# Nanobody mutations against a Bacteroidota nitroreductase

An aspartate in a loop of the target meets two loops of the starting nanobody, pairing with an arginine from CDR1 and accepting a hydrogen bond from a serine in CDR3. Nearby helices supply lysines and small alanine surfaces. The target is an oxygen-insensitive NAD(P)H nitroreductase from Bacteroidota. Every structure and outcome here is computed, and none is measured.

Target sequence: MIKEAMQQRYAVKQYSAQKLPEGKIQMLKDILRLSPSSVNSQPWQFVFVENQQEKEKFAAASMSSNESKIKNASCLIIFRSKTVDFFEEDMKNYLPEAAINYYKNSLKPLEKHEIQSWIDQQVYIALGVLLTSCAAENIDATPMEGIDNEAYDKLLNDTNYHTLVAATIGIADPEDSNRLSETPKQRDKVEKVIKSIK

Starting nanobody (VHH): EVQLVESGGGLVQPGGSLRLSCTTSTSLSNLRLAGWYRQAPGKQRELVASITSNGLTIYADSMKGRFTISRDNARNTVFLEMNNLTTEDTAVYYCNALELVPGYKSQDYWGQGTQVTVSS

Predicted complex (target, then binder):
């Protein structure tokens, strides 16, 4: 079940040479497309990089401790958000009038950086969906903020989007240094993190 | 702050060749990426070619086979060799560089541009 899956997943540091079947990668593509967002805004693009030469380019544009993960993972998934300008242009292609009117009345009056922040927040919902889905499907996954966003954007060469965060997916090395037998999960006290108001 | 100085632009006939140079004020090893973009009148700026600090090259699809990016670490210079030029290559060509900053991020810098005009 999902609770047990979340107890057993961890941030993989070393992947094995074995690759995920293409069917599992396709399933994750389908799941990410179904991620929820505020007003169903869907202001994202998910780039799946399986090609080894391409993974090496992105690895070279990442924090040194993330290079081997990217090179050895089955897939690098890059999470991107639309720019405000592109979102406004593109929204009429897929959003109903009610959602467009909500945006015009509630978000468009804000400063552009505030609108961009709202857009970016939606993409992190999809990151959570990916990580939970991987756990449920016995796919090892590691989220990574340690990337050079500007370099990723140059490599992707599409100014309608900008890069926020990435994740690797794959099959963990059985001797992975971050495995739970070596590095148990640590969480803050439940009463500090969970408040119940009945 | 990184300074980028372009040179080598000018007027050339169709079918001709030019070599653009971008001299940087910092070692090329301090740059995650360096490269060339261009902007024709009335069009948006587009990638031409980039090169990583370890020599991996990226070309826009339309530039492959005609243009070659290279670098000279000793002179802190990035080159763009442009061959078989057509009037559609007329544009201002800008040098771009991403300088490594502390940690794993980079900062974006642009040159002032050099004009390339392909005309008979």
């Amino acid at each position: 079940m999902i609770k047990e899956a979340m107890q057993q997943r961890y941030a993989v540091k070393q992947y094995s040479a074995q690759k995920l079947p293409e069917g599992k990668i396709q399933m994750l593509k389908d799941i990410l497309r179904l991620s929820p967002s505020s007003v169903n805004s869907q202001p994202w693009q998910f780039v799946f990089v399986e090609n080894q030469q391409e993974k090496e380019k992105f690895a070279a544009a990442s924090m040194s401790s993330n290079e081997s993960k990217i090179k050895n993972a089955s897939c690098l998934i890059i999470f991107r958000s639309k720019t405000v300008d592109f979102f406004e242009e593109d929204m009429k292609n897929y959003l109903p009038e009610a959602a467009i009117n909500y945006y015009k009345n509630s978000l468009k009056p804000l400063e552009k950086h505030e609108i961009q922040s709202w857009i970016d927040q939606q993409v992190y919902i999809a990151l959570g969906v990916l990580l939970t889905s991987c756990a449920a499907e016995n796919i090892d996954a590691t989220p990574m903020e340690g990337i050079d966003n500007e370099a990723y954007d140059k490599l992707l060469n599409d100014t309608n989007y900008h890069t926020l965060v990435a994740a690797t997916i794959g099959i963990a090395d059985p001797e992975d240094s971050n495995r739970l037998s070596e590095t148990p999960k640590q969480r803050d006290k439940v009463e500090k993190v969970i408040k119940s108001i009945k | 702050e990184v300074q980028l100085v372009e040179s080598g632009g000018g007027l050339v006939q169709p079918g001709g060749s030019l070599r653009l140079s971008c001299t940087t004020s910092t070692s090329l090893s301090n740059l995650r990426l360096a490269g060339w973009y261009r902007q024709a009148p009335g069009k948006q700026r587009e990638l031409v070619a980039s090169i990583t600090s370890n020599g991996l090259t990226i070309y826009a699809d339309s530039m492959k086979g005609r243009f070659t990016i290279s670098r000279d670490n000793a002179r802190n210079t990035v080159f763009l060799e442009m061959n078989n030029l057509t009037t559609e290559d007329t544009a201002v060509y800008y040098c771009n560089a991403l300088e490594l900053v502390p940690g794993y991020k980079s900062q974006d810098y642009w040159g002032q541009g050099t004009q390339v005009t392909v005309s008979s």

Numbering runs sequentially along each chain, without an antibody scheme. All mutations are in the binder, and each design is made from and compared with the best design so far.

## N to S at position 96, L to F at position 98

In CDR3, N96 only grazes target K154, while L98 packs against target E150, A151 and K154. With serine and phenylalanine in their places, computed binding goes down sharply, and no reliable pose emerges. An aromatic ring may be too bulky for this helix face, but the two mutations cannot be separated.

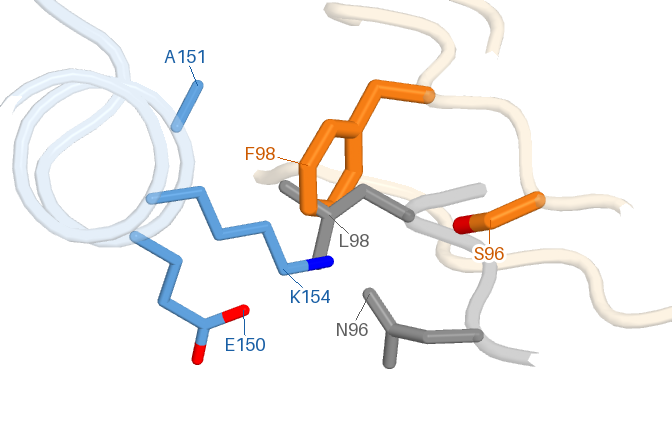
N to S at position 96 and L to F at position 98 beside target E150, A151 and K154, with old side chains gray, new ones orange and target residues blue. Throughout, dashed lines are the polar contacts of just the one model drawn; the description keeps to bonds found in a majority of the models.

## K to R at position 105

CDR3 residue K105 donates hydrogen bonds to target N149 and the backbone of target I147. The arginine design is predicted to bind more weakly, and its placement is uncertain. The charge is unchanged, so the broader guanidinium group may fit poorly where the lysine tip sits.

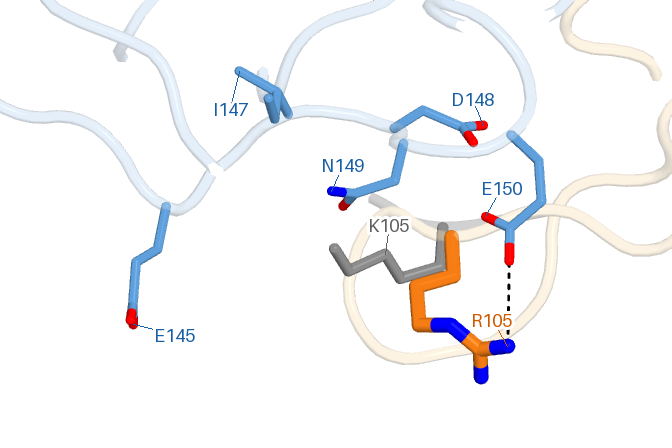
K to R at position 105, with target E145, I147, D148, N149 and E150.

## D to S at position 108

D108 in CDR3 forms a salt bridge with target K154 but also lies near the like charge of target E150. Serine is predicted to be harmless, with no clear gain, and is not kept. It makes only faint contact with either residue, so losing an attraction and a repulsion together may roughly cancel out.

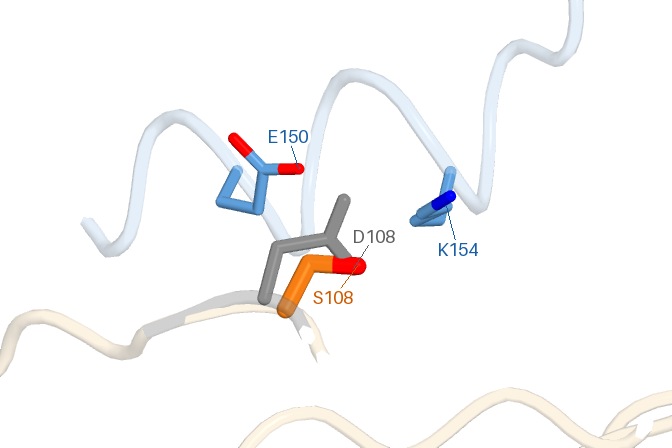
D to S at position 108, with target E150 and K154.

## R to W at position 32, K to D at position 105

R32 in CDR1 forms a salt bridge with target D148, rests on A61 and hydrogen-bonds to the backbone of A60. Binder K105 bonds to target I147 and N149. Predicted affinity is far lower after these mutations, and the model finds no convincing pose. Removing two positive charges and adding a negative one probably suits the acidic target loop badly, though either mutation could dominate.

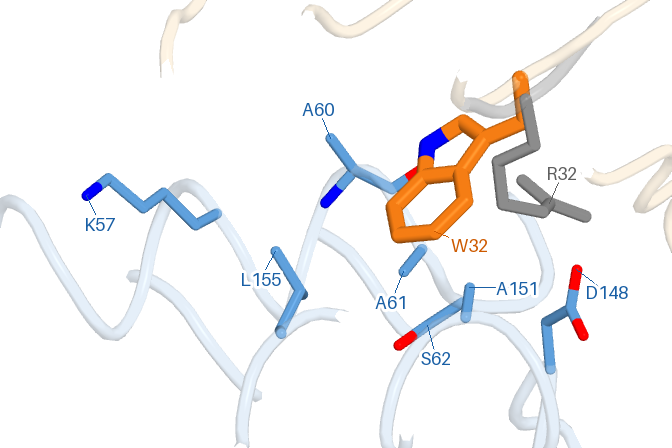
R to W at position 32, laid onto the earlier design's pose, with target A60, A61, S62 and D148.

## N to D at position 96, Y to G at position 104

Binder N96 lies at the edge of target K154. Y104 in CDR3 covers target M63, E145, G146 and I147 and bonds to the E145 backbone. Computed binding goes up, and both mutations carry forward.

D96 now forms a salt bridge with K154. G104 gives up most of the ring's contacts, while binder K105 gains a hydrogen bond to the E145 backbone. The new charge pair is a plausible cause, although glycine may also let the loop settle differently.

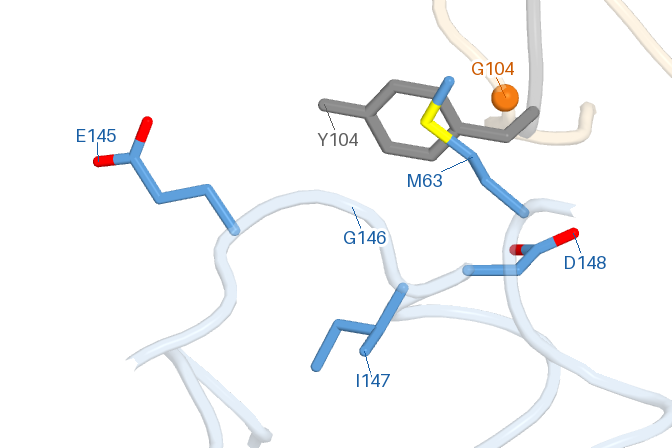
Y to G at position 104, with target M63, E145, G146, I147 and D148.

## R to I at position 32, K to S at position 105

Binder R32 still pairs with target D148 and rests on A61, but now bonds to the S62 backbone. Binder K105 bonds to target N149 and the backbones of E145 and I147. This design scores far below the best design so far and has no dependable pose. Isoleucine cannot make a salt bridge and serine lacks lysine's reach, so either loss might be responsible.

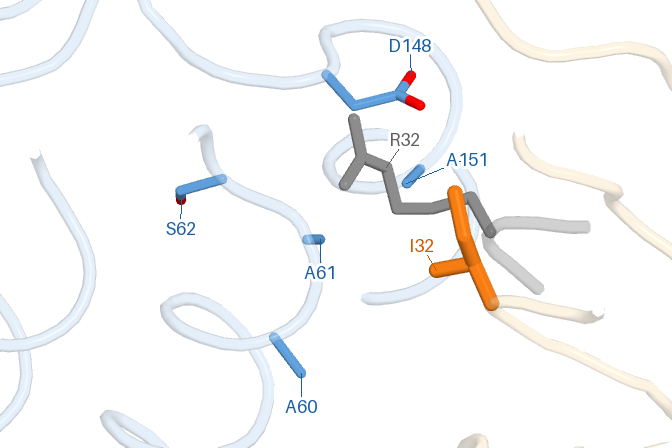
R to I at position 32, with target A60, A61, S62, D148 and A151.

## I to S at position 58, K to S at position 105

I58 in CDR2 packs against target K57 and L155, and binder K105 holds the same hydrogen bonds to the target loop. The double serine design is predicted to bind more tightly and becomes the best design so far.

S58 hydrogen-bonds to target K57, whereas S105 merely brushes D148. Binder L33 gains packing on target L155, and binder T52 on K57. A hydroxyl partner for K57 may explain the gain, though neither mutation is isolated. K105 is evidently dispensable here, which points to the loss of R32 as the previous design's main problem.

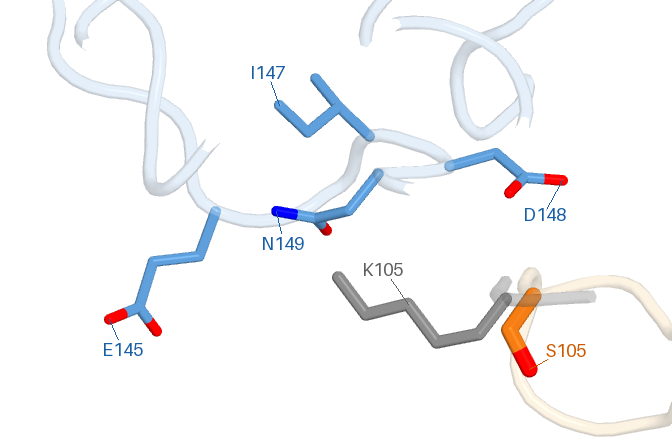
K to S at position 105, with target E145, I147, D148 and N149.

## T to I at position 52, G to Y at position 104

T52 in CDR2 sits against target K57 and A60, while binder G104 hardly reaches target M63 and D148. Predicted affinity stays about the same, and neither mutation is kept.

I52 packs on K57 and L155, and the restored tyrosine again covers target M63 and E145 to I147. Binder N54 gains contact with target A60, and binder R32 gains target A151 but loses its bond to S62. The extra packing brings no net benefit, though opposing effects could be hidden in the pair.

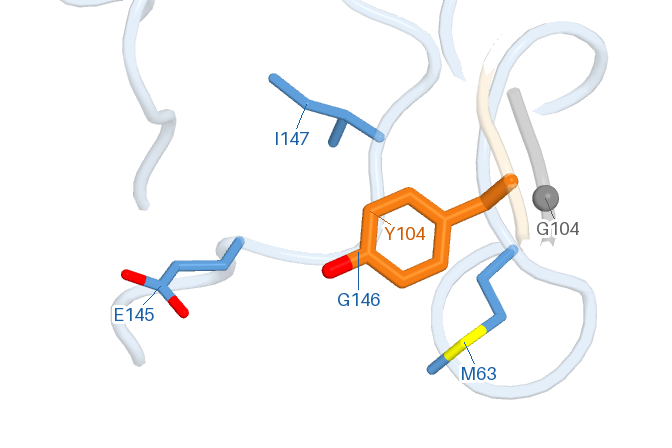
G to Y at position 104, with target M63, E145, G146 and I147.

## T to V at position 52

Binder T52, against target K57 and A60, trades its hydroxyl for a methyl group. The design scores above the best design so far and replaces it.

V52 keeps the same partners. Binder N54 now packs on target A60 and bonds to the E56 backbone, and binder L56 reaches target Q53, although binder L33 leaves L155. A nonpolar group of threonine's size probably suits the alanine and the lysine's hydrocarbon stem, seating CDR2 more snugly.

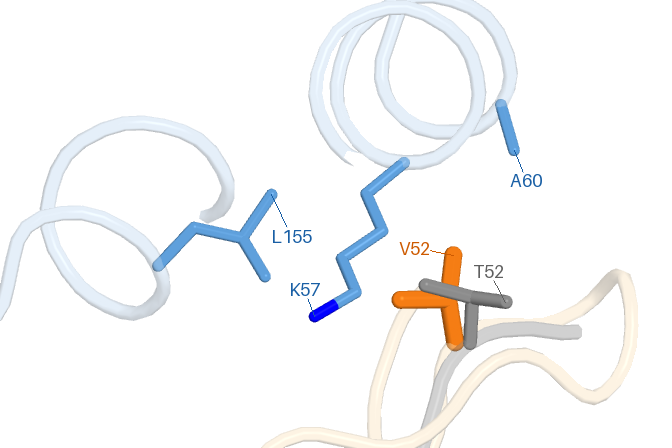
T to V at position 52, with target K57, A60 and L155.

## V to Y at position 52, L to V at position 98

Binder V52 lies on target K57 and A60, and binder L98 on target E150, A151 and K154. Together the mutations are predicted to be very harmful, leaving no trustworthy pose. Tyrosine may crowd the first patch, valine may fall short of the second, or both may contribute.

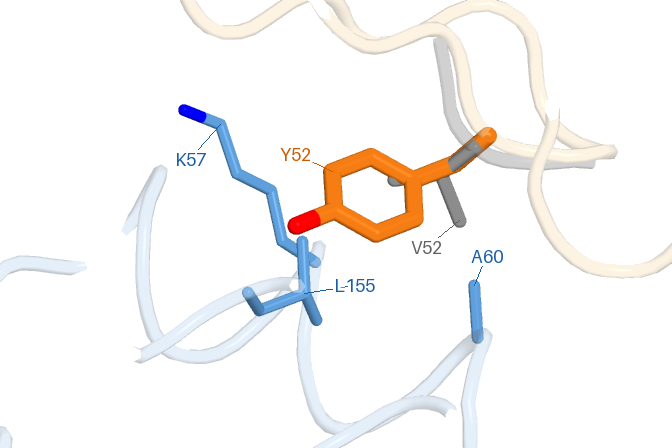
V to Y at position 52, laid onto the earlier design's pose, with target K57, A60 and L155.

## V to Q at position 52

A longer, polar side chain replaces the binder valine on target K57 and A60. Predicted affinity is lower.

Q52 packs on K57 and bonds to its backbone, and binder R32 bonds to the target A60 backbone. However, binder N54 loses target E56 and A60, and binder L56 loses Q53. These are contacts that arrived with valine, suggesting that the fit of the whole loop matters more than the new hydrogen bonds.

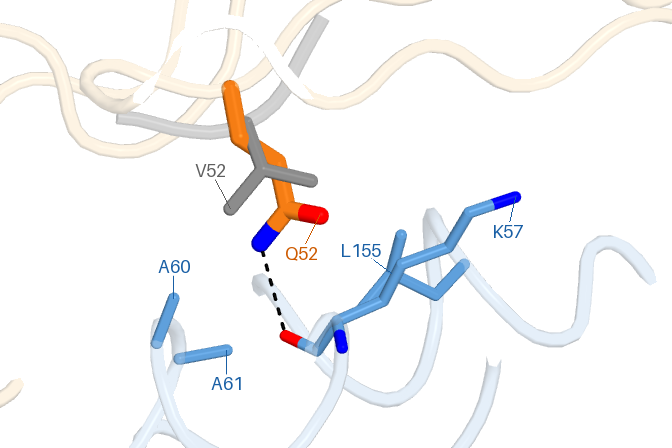
V to Q at position 52, with target K57, A60, A61 and L155.

## S to P at position 58, L to V at position 98

Binder S58 hydrogen-bonds to target K57, and binder L98 covers target E150, A151 and K154. Computed binding goes down steeply, with no well-defined complex. Proline removes the hydroxyl and constrains the backbone. Valine at 98 is shared with another large drop, which makes it a suspect, but it is not tested alone.

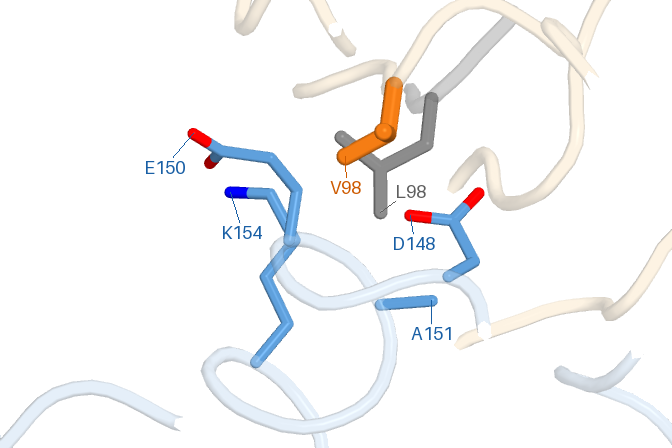
L to V at position 98, with target D148, E150, A151 and K154.

## R to H at position 32, S to R at position 105

Binder R32 packs on target A61 and forms its salt bridge with D148, which binder S105 scarcely contacts. The design is predicted to bind much more weakly.

H32 keeps the packing but offers D148 only a hydrogen bond, and R105 makes little contact. Histidine is shorter and mostly neutral, so the lost charge pair is a likely cause. Arginine at 105 may add to the cost, since it also scores below lysine earlier.

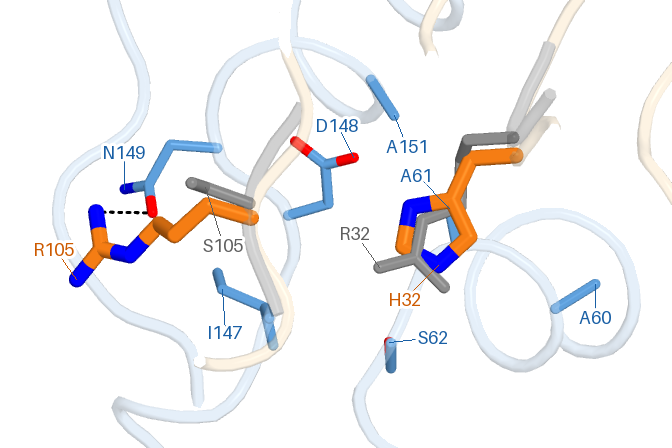
R to H at position 32 and S to R at position 105, with target A61, I147, D148 and N149.

## V to T at position 52, L to F at position 56

In CDR2, V52 contacts target K57 and A60, and L56 lies along target Q53, E56 and K57. This pair scores below the best design so far.

F56 keeps leucine's partners, but binder T52 and N54 both lose target A60, while binder L33 regains L155. Undoing the valine mutation could account for the drop, leaving phenylalanine's own effect unclear.

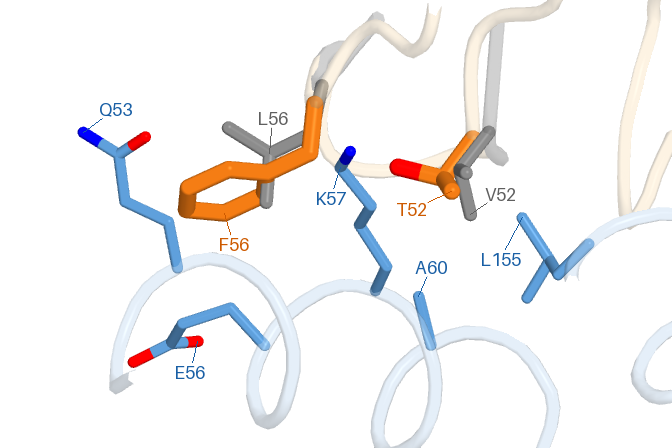
V to T at position 52 and L to F at position 56, with target Q53, E56, K57 and A60.

## S to E at position 106

S106 in CDR3 hydrogen-bonds to target D148. With glutamate, predicted affinity is much lower and the binder has no settled position. The mutation removes a donor and brings a larger, negative side chain toward target D148 and E150, so repulsion and crowding are both plausible.

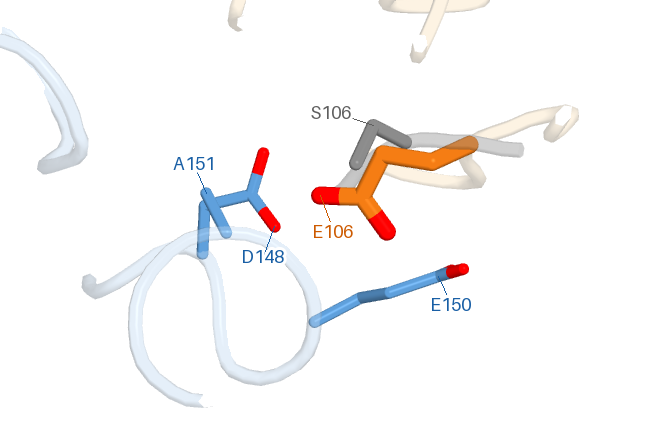
S to E at position 106, with target D148, E150 and A151.

## S to Y at position 58, S to N at position 106

These binder serines hydrogen-bond to target K57 and D148, respectively. Replacing both is predicted to be strongly harmful, and no credible pose results. Tyrosine and asparagine can also form hydrogen bonds, so size or geometry may be at fault, at either position.

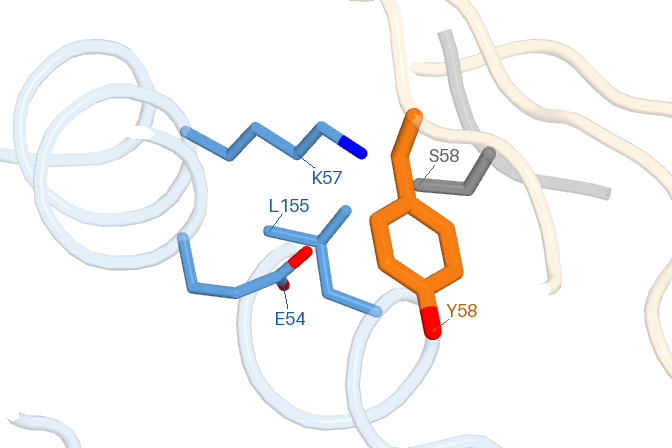
S to Y at position 58, with target E54, K57 and L155.

## What this target wants from a binder

The best design overall carries T to V at position 52, I to S at position 58, N to D at position 96, Y to G at position 104 and K to S at position 105. Its predicted affinity is far higher than the starting nanobody's, and its interface is modelled with confidence.

Final nanobody: EVQLVESGGGLVQPGGSLRLSCTTSTSLSNLRLAGWYRQAPGKQRELVASIVSNGLTSYADSMKGRFTISRDNARNTVFLEMNNLTTEDTAVYYCDALELVPGGSSQDYWGQGTQVTVSS

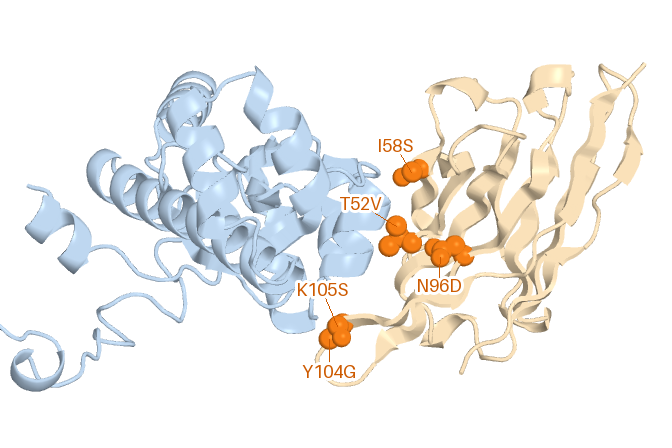
The final complex, with the target pale blue, the binder pale orange and side chains that differ from the start as orange spheres.

At target D148, the predictions favor a long positive side chain at binder position 32 and a small donor at 106, supplied by arginine and serine. At target K154, they favor an acidic partner at binder position 96, with leucine at 98 packing alongside. Binder D108 also pairs with K154 but appears replaceable. Around target K57 and A60, they favor compact, nonpolar valine at binder position 52 and serine at 58, supported by binder N54 and L56. Binder positions 104 and 105 can stay small.

The predictions argue against a longer polar residue at 52, an acid at 106 and arginine at 105. Every design that replaces binder R32 or L98 also scores far below its parent, as do those with proline or tyrosine at 58, although all of these carry a second mutation.